Substitutions in a minibinder against an X8 domain-containing protein

The target is an X8 domain-containing protein from Pentapetalae: MMTKSIGSMLIFLFLYLNAGGHLKFANGTATWCVAKFSASEIELNANIEYACKMLGDCKIIEAGGSCFYPNTPLNHASVVMNQYYAKNGRNDWDCYFSGSALIVITDPSYGNCKYA

Starting minibinder: NEEIKKELQEYFEKVVKKVKEARKNPEDYSAPIRKLIYLELEVILLQIAEYEDSEDPDLLKFLKSLKEKVEKLKEEIASD

Predicted complex (target, then binder):
């Protein structure tokens, strides 16, 4: 049984209930935190500022960084919001960002831009 | 149920408006951006699915109509 005990079901349900409606699979499923396309630029810029402050640097989204292009607030916010999420343990609350983020199970990486 | 319909409608319309604006500028509609739009549309479909076991026929009719619109936009994004 792949952790089909009652305890395993409770952990799966807990993760599901705390995902804000996203489907979450127990253990072994990679998740990423991406910025909502529908978020405002004000929200996205605030998220960049916060995440970069908490991370201590944001070289990956600065000129010469692997995630600089496309040079838009949406792209930059999405990359660093995920970097923050990953650094802090990928907990549901690490992807809250005042409701401007989504937890996804498809790797959002592109080209040379690898999401953490 | 009227609050659910209003929230979903406004959310989807917000996405639609931003897609129309993004299409005007190559950097706002590049492949990485289209991937993010696609992922958000999939999340909207999951939100719709959360309410599809409702017993309210008006809500179910609304959800079916909205789902069709979301799927159509998803196909457009995938083909752009």
């Amino acid at each position: 049984m792949m952790t089909k005990s009652i305890g395993s079901m409770l952990i799966f349900l807990f993760l599901y209930l705390n995902a804000g409606g996203h489907l979450k699979f127990a253990n072994g499923t990679a998740t990423w935190c991406v910025a909502k396309f529908s978020a405002s630029e004000i929200e996205l810029n605030a998220n960049i500022e916060y995440a970069c402050k908490m991370l201590g640097d944001c070289k990956i989204i600065e000129a010469g960084g692997s995630c600089f292009y496309p040079n838009t607030p949406l792209n930059h916010a999405s990359v660093v919001m995920n970097q923050y999420y990953a650094k802090n343990g990928r907990n549901d609350w690490d992807c809250y960002f005042s409701g401007s983020a989504l937890i996804v199970i498809t790797d959002p990486s592109y080209g040379n831009c690898k999401y953490a | 149920n009227e609050e659910i319909k209003k929230e979903l409608q406004e959310y989807f319309e917000k996405v639609v408006k931003k897609v129309k604006e993004a299409r005007k500028n190559p950097e706002d509609y590049s492949a990485p951006i289209r991937k993010l739009i696609y992922l958000e549309l999939e999340v909207i479909l999951l939100q719709i699915a959360e309410y599809e076991d409702s017993e309210d026929p008006d809500l179910l009719k609304f959800l079916k109509s909205l789902k069709e619109k979301v799927e159509k936009l998803k196909e457009e994004i995938a083909s752009d």

All structures and outcomes here are computed predictions, and none has been checked by experiment.

1. The binder takes tryptophan in place of Tyr11, which grazes the target's Lys36, Ser38 and Leu102, and lysine in place of both Glu21 and Arg23, neither in steady contact. This design ranks higher than the start and becomes the current lead, with all three substitutions carried forward. The new side chains add no contacts themselves, but the binder's Val15, Val43 and Leu46 now reach the target's Phe37, Asn18 and Leu15, respectively. Slightly different seating may be responsible, though no single substitution can be credited.

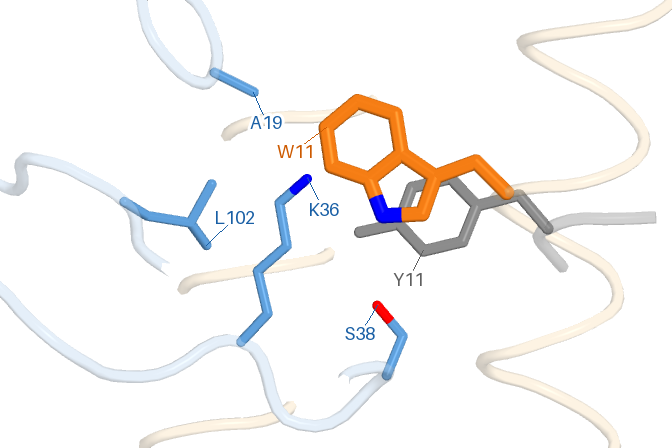
Tryptophan in place of Tyr11 near the target's Lys36, Ser38 and Leu102, with the old side chain gray, the new one orange and target residues blue. Dashes in these pictures mark polar contacts in a single prediction; the text counts only contacts that most of the models share.

2. Leucine goes in place of Pro32, which rests against the target's Pro70 and Tyr110, and arginine in place of Gln47, which brushes the target's Asn18 and Ala19. The design ranks far lower than the current lead. Leu32 keeps proline's partners and adds the target's Asn75, but Arg47 finds no stable partner and the contacts gained in design 1 disappear. Proline's compact, rigid ring may suit this part of the binder's second helix better.

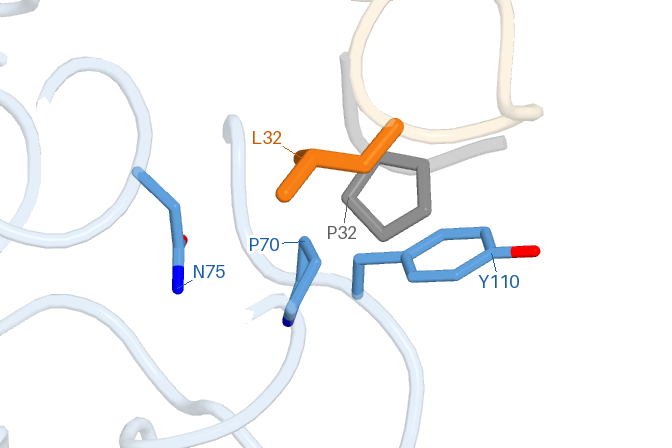
Leucine in place of Pro32, with the target's Pro70, Asn75 and Tyr110.

3. This design has glutamine in place of Lys18, tyrosine in place of Lys35 and threonine in place of Ile37. Lys18 hydrogen-bonds to the target backbone at Phe37 and Ala39, Lys35 does so at Asp107 and Ser109, and Ile37 leans on the target's Phe37. The combination is computed to be strongly unfavorable. Gln18 and Thr37 still touch that phenylalanine, but of those hydrogen bonds only the one to Asp107 survives, through Tyr35. Lysine's long, amine-tipped chain probably reaches backbone carbonyls more effectively.

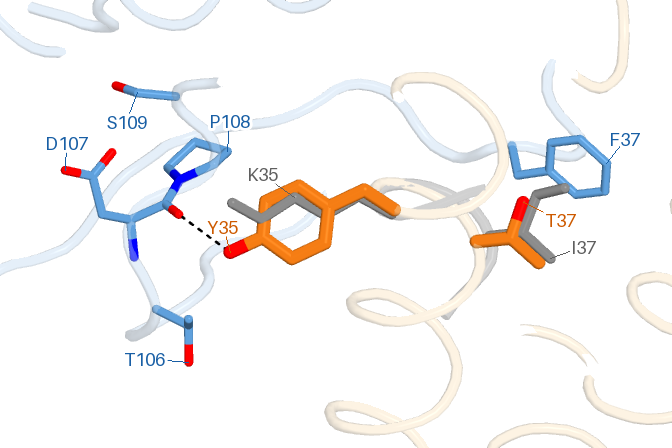
Tyrosine in place of Lys35 and threonine in place of Ile37, with the target's Phe37, Asp107, Pro108 and Ser109.

4. Next come alanine in place of Leu39 and lysine in place of Glu40. Leu39 covers the target's Val104 and Thr106, while Glu40 lies against the target's Lys36 and Leu102 and hydrogen-bonds to its Phe37 backbone and Ser38. The result ranks far below the current lead, and no reliable binding arrangement is predicted. Plausibly, alanine leaves a nonpolar patch uncovered, while lysine removes a hydrogen-bond acceptor and brings positive charge toward the target's Lys36.

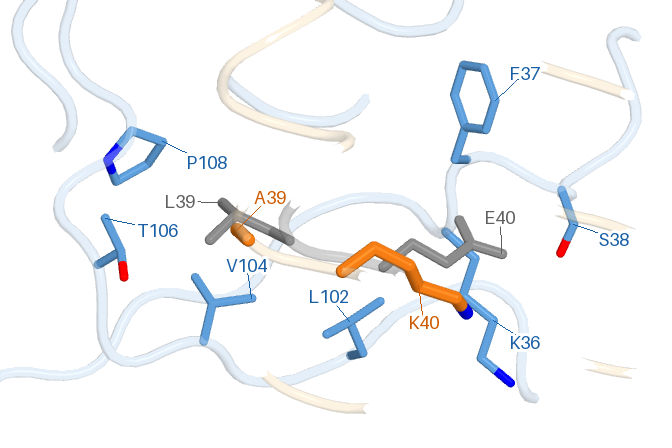
Lysine in place of Glu40 and alanine in place of Leu39, with the target's Lys36, Phe37, Ser38, Val104 and Thr106.

5. Methionine is tried in place of Ser30, a loop residue skimming the target's Pro70, with phenylalanine in place of Lys35, the backbone anchor at the target's Asp107 and Ser109. The pair is computed to be very unfavorable. Met30 settles on Pro70 and Phe35 meets the target's Val34, Thr106 and Pro108, but the binder shifts and loses contacts elsewhere. Phenylalanine's ring cannot make lysine's hydrogen bonds, and the added nonpolar contact apparently does not compensate.

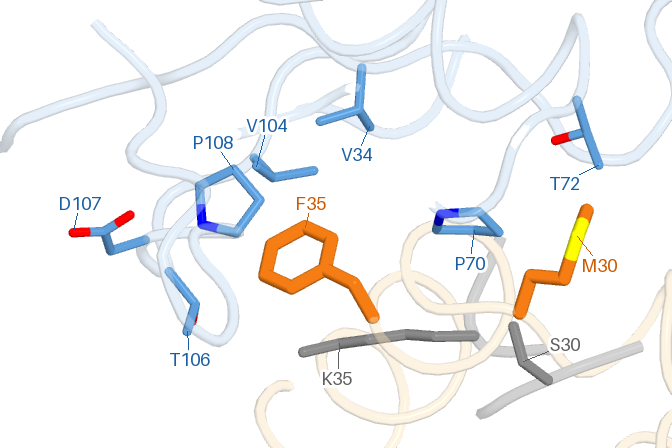
Phenylalanine in place of Lys35 and methionine in place of Ser30, with the target's Val34, Pro70, Thr106 and Pro108.

6. The substitutions are glutamate in place of Ala22, which touches the target's Phe37, and tryptophan in place of Glu40, the hydrogen-bond partner of the target's Phe37 and Ser38. This design ranks lower. Glu22 makes no lasting contact. Trp40 spreads over the target's Lys36, Phe37, Leu74 and Leu102 and bonds to its Ala35 backbone, but glutamate's bonds are gone, as is the one from the binder's Lys18 to Phe37. The large ring seems to disrupt the polar network along this target loop.

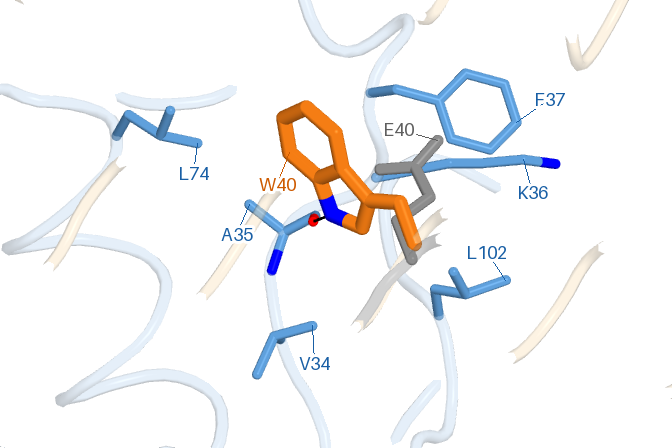
Tryptophan in place of Glu40 near the target's Ala35, Lys36, Phe37, Leu74 and Leu102, with the old binder overlaid on the new pose.

7. Here the binder has glutamine in place of Glu27, tyrosine in place of Leu36 and methionine in place of Leu39. Glu27 only grazes the target's Pro70 and Thr72, Leu36 sits on the target's Val34 and Leu74, and Leu39 on its Val104 and Thr106. Together they are computed to be unfavorable. Yet Gln27 hydrogen-bonds to the target's Asn71 backbone, Tyr36 bonds to its Asn75 and Tyr115, and Met39 additionally reaches its Pro108. The cost may lie in Tyr36 leaving Val34, or in the loss of the contacts gained in design 1.

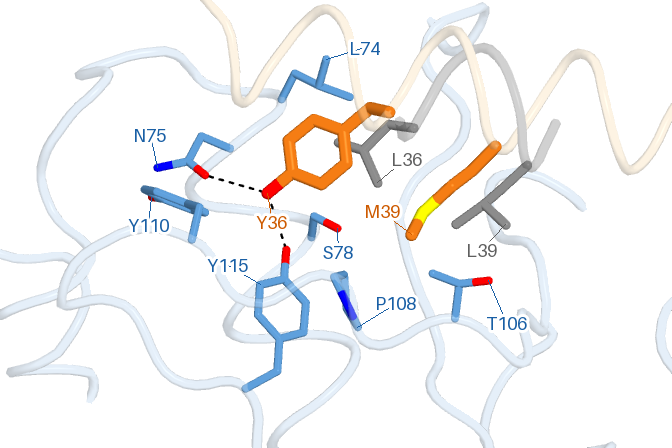
Tyrosine in place of Leu36 and methionine in place of Leu39, with the target's Leu74, Asn75, Thr106, Pro108 and Tyr115.

8. Lysine in place of Ala22, aspartate in place of Glu40 and phenylalanine in place of Leu46 alter binder residues that meet the target at Phe37, the loop from Lys36 to Ser38, and Leu15, respectively. The design ranks much lower, with no dependable placement on the target. Aspartate keeps the charge but may be too short for glutamate's hydrogen bonds, and lysine may crowd the Phe37 ring; the effects cannot be separated.

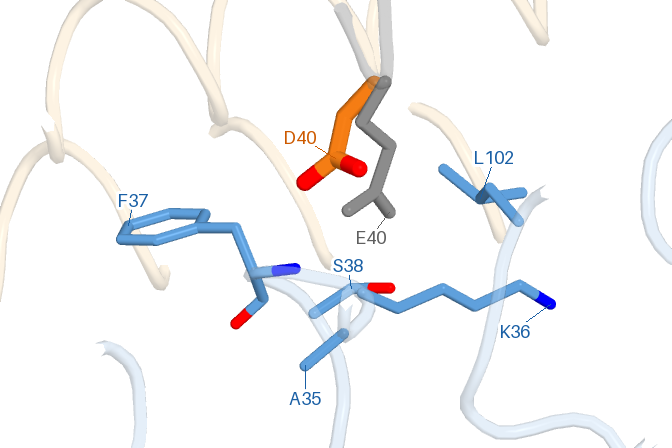
Aspartate in place of Glu40 near the target's Lys36, Phe37 and Ser38, with the variant overlaid on the earlier design's pose.

9. Phenylalanine goes in place of Pro32, which adjoins the target's Pro70 and Tyr110, and tryptophan in place of Ile37, which adjoins the target's Phe37. The prediction is strongly unfavorable, and the binder's position becomes uncertain. Both sites already make close contact, so there may be no room for large aromatic rings.

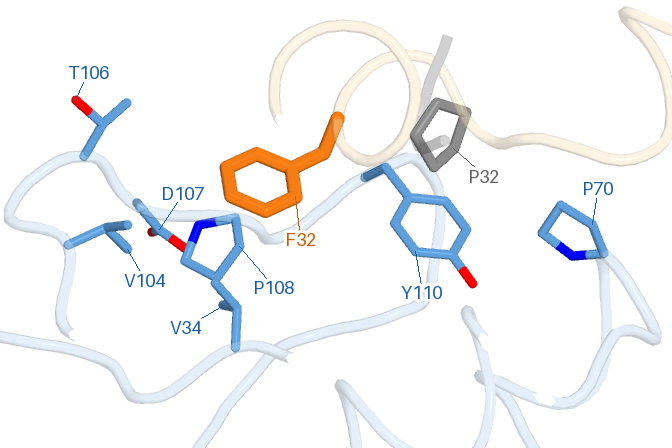
Phenylalanine in place of Pro32, with the target's Val34, Pro70, Pro108 and Tyr110.

10. This time it is phenylalanine in place of Leu39, over the target's Val104 and Thr106, and arginine in place of Glu40, beside the target's Lys36, Phe37 and Ser38. The design ranks below the current lead. Phe39 retains leucine's partners. Arg40 still hydrogen-bonds to Ser38, but loses the backbone bonds and sets a positive charge close to Lys36, both likely penalties.

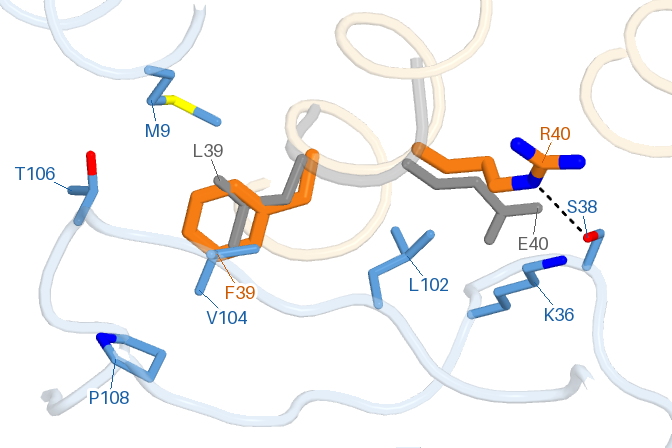
Arginine in place of Glu40 and phenylalanine in place of Leu39, with the target's Lys36, Ser38, Val104 and Thr106.

11. The binder receives phenylalanine in place of Val15 and tryptophan in place of Ile33. Both original residues touch the target's Phe37, and Ile33 also meets its Pro70 and Leu74. This pairing ranks far lower. Both rings reach Phe37, and Trp33 hydrogen-bonds to the target's Thr72, but it leaves Pro70 and the binder moves. Extra bulk around Phe37 probably forces the rearrangement.

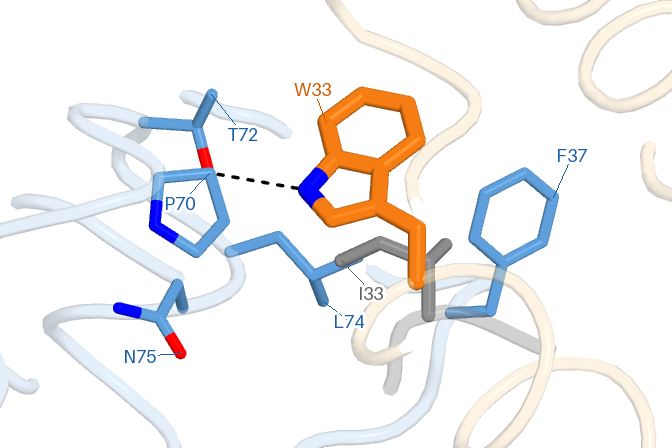
Tryptophan in place of Ile33, with the target's Phe37, Pro70, Thr72 and Leu74.

12. Isoleucine goes in place of Val19, another neighbor of the target's Phe37, and serine in place of Val43, which touches the target's Asn18 and Leu102. The design ranks higher, and with both substitutions it becomes the current lead. Ile19 stays on Phe37 and Ser43 keeps only Leu102, while the contacts of the binder's Val15 and Leu46 fade. The contacts do not explain the gain, although one extra carbon against the ring, or less bulk beside Leu102, could improve the fit.

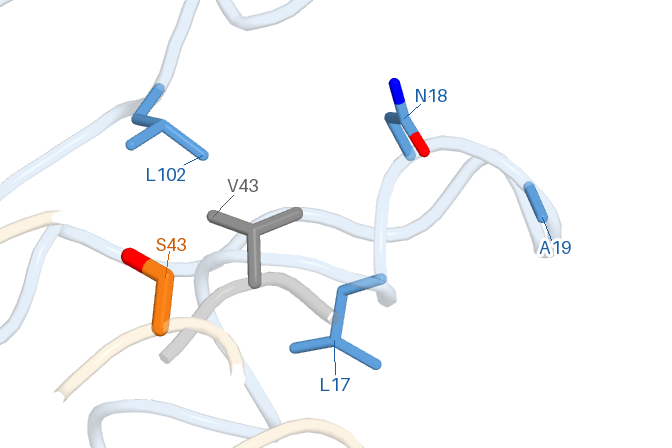
Serine in place of Val43, with the target's Asn18, Ala19 and Leu102.

13. Glutamine is tried again in place of Glu27, which in the current lead touches the target's Pro70 and Asn71 and hydrogen-bonds to the latter's backbone. With it comes leucine in place of Asp53, a loop residue without steady contact. The ranking is essentially unchanged, and neither is kept. Gln27 preserves the hydrogen bond and Leu53 finds no partner, suggesting that position 27 does not need a charge.

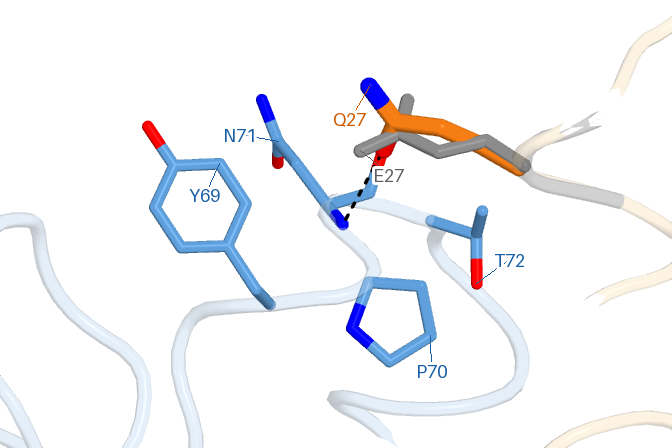
Glutamine in place of Glu27, with the target's Pro70, Asn71 and Thr72.

14. This design carries glutamate in place of Pro32, next to the target's Pro70 and Tyr110, and valine in place of Leu36, which lies on the target's Val34 and Leu74. It is computed to be highly unfavorable. Glu32 keeps proline's partners, but Val36 trades Val34 for the target's Phe37, and the binder shifts, pulling its Glu27 off the target's Asn71. Valine may be too short, and a carboxylate probably suits the surrounding rings poorly.

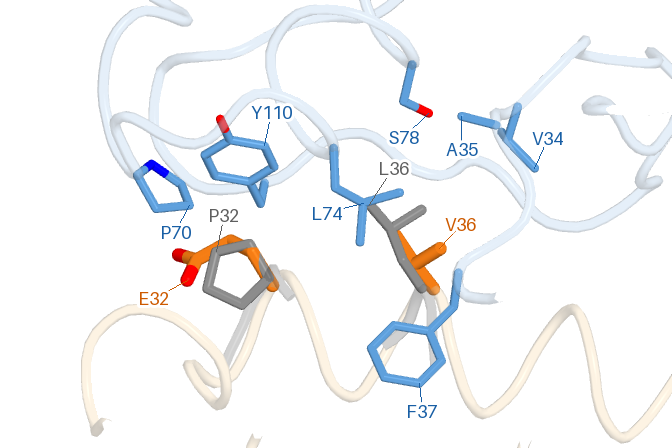
Valine in place of Leu36 and glutamate in place of Pro32, with the target's Val34, Phe37, Pro70, Leu74 and Tyr110.

15. Arginine goes in place of Ile33, nestled among the target's Phe37, Pro70 and Leu74, and threonine in place of Glu50, which has no regular partner. The design ranks far beneath the current lead. Thr50 merely brushes the target's Leu15, Arg33 loses Pro70, and the binder's Glu27 again lets go of the target's Asn71. Taken with design 11, this suggests that the nonpolar niche prefers a compact aliphatic side chain.

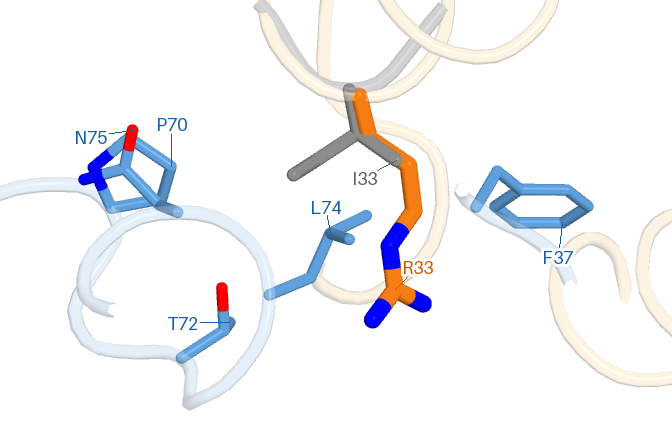
Arginine in place of Ile33, with the target's Phe37, Pro70 and Leu74.

16. Three binder leucines change: serine in place of Leu36, tyrosine in place of Leu39 and isoleucine in place of Leu46. The first contacts the target's Val34 and Leu74, the second its Val104 and Thr106, and the third only just reaches its Leu15. The set is computed to be strongly unfavorable, with no trustworthy complex emerging. Serine likely strips away nonpolar contact, while tyrosine may fit leucine's space badly.

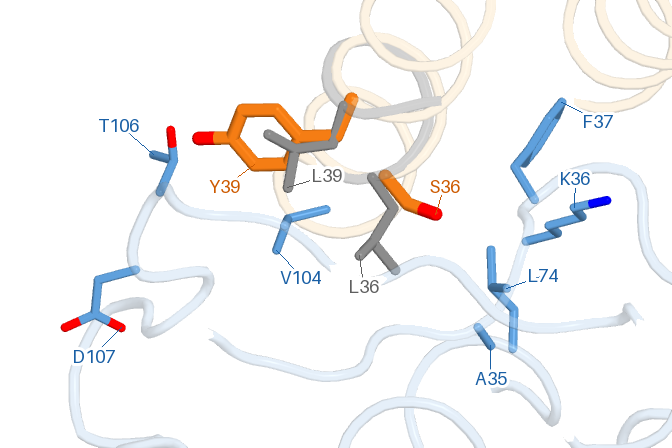
Tyrosine in place of Leu39 and serine in place of Leu36 near the target's Leu74, Val104 and Thr106, with the variant overlaid on the earlier design's pose.

17. Tyrosine goes in place of Val15, lightly touching the target's Phe37 and Ser38, and leucine in place of Ser43, which meets the target's Leu102. This one ranks much lower. Tyr15 presses on Phe37 and Ser38, and Leu43 adds the target's Tyr16 and Leu23. However, the binder shifts, and its Lys14 and Lys18 lose Ser38 as its first helix picks up the target's Leu10 and Phe14. The larger side chains appear to displace the original interface.

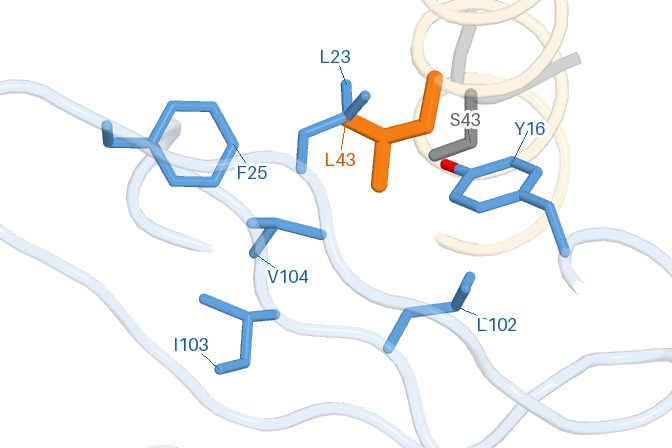
Leucine in place of Ser43 near the target's Tyr16, Leu23 and Leu102, with the old binder overlaid on the new pose.

18. Serine is tried in place of Ala22, against the target's Phe37, with phenylalanine in place of Leu46, at the fringe of the target's Leu15. The design ranks about level with the current lead, which is retained. Ser22 keeps its contact and Phe46 sits more fully on Leu15. A small residue seems sufficient at position 22, and the tolerance of Phe46 here points toward Lys22 or Asp40 as the trouble in design 8.

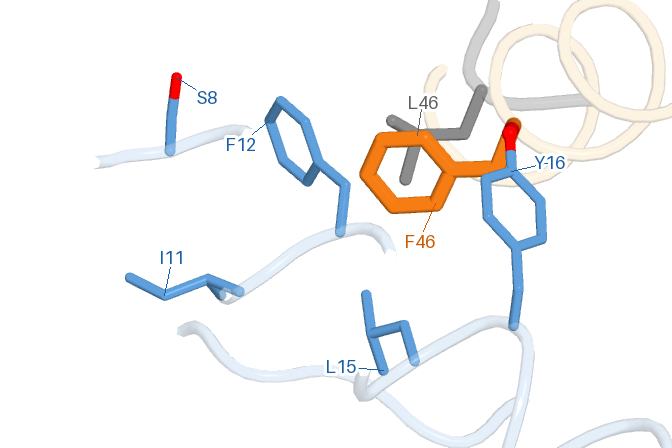
Phenylalanine in place of Leu46, with the target's Ile11, Phe12, Leu15 and Tyr16.

The best overall is design 12, which carries Trp11, Ile19, Lys21, Lys23 and Ser43. It ranks far higher than the start, and its interface is predicted with confidence.

Final sequence: NEEIKKELQEWFEKVVKKIKKAKKNPEDYSAPIRKLIYLELESILLQIAEYEDSEDPDLLKFLKSLKEKVEKLKEEIASD

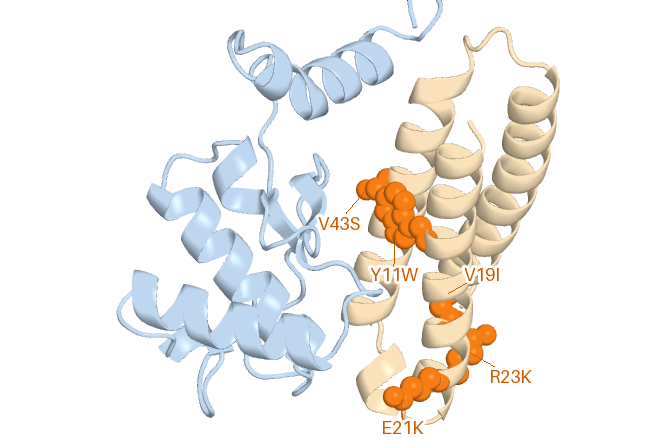
The whole final complex, with the target pale blue, the binder pale orange and side chains that differ from the start as orange spheres.

Because substitutions were always combined, preferences at individual positions are inferences. The predictions favor surrounding the target's Phe37 with modestly sized nonpolar side chains: the binder's Ile19, Ile33 and Ile37, plus alanine or serine at position 22. They also favor the binder's Pro32 against the target's Pro70 and Tyr110, Leu36 against its Val34 and Leu74, and Leu39 against its Val104 and Thr106. Beside the target's Leu102, the best design has Trp11 and a small Ser43.

For polar contacts, the predictions favor side chains that reach the target's loop backbone: the binder's Lys18 to Phe37 and Ala39, Lys35 to Asp107 and Ser109, and Glu40 to Phe37 and Ser38. Either glutamate or glutamine at position 27 serves the target's Asn71.

They argue against aromatic bulk at binder positions 15, 32, 33, 35 and 37, charge at 22, 32 or 33, and shrinking Leu36 or Leu39. Every design replacing Glu40 ranks lower, whether the new residue is positive, bulky or simply shorter. Extra contacts generally fail to pay when they displace this arrangement.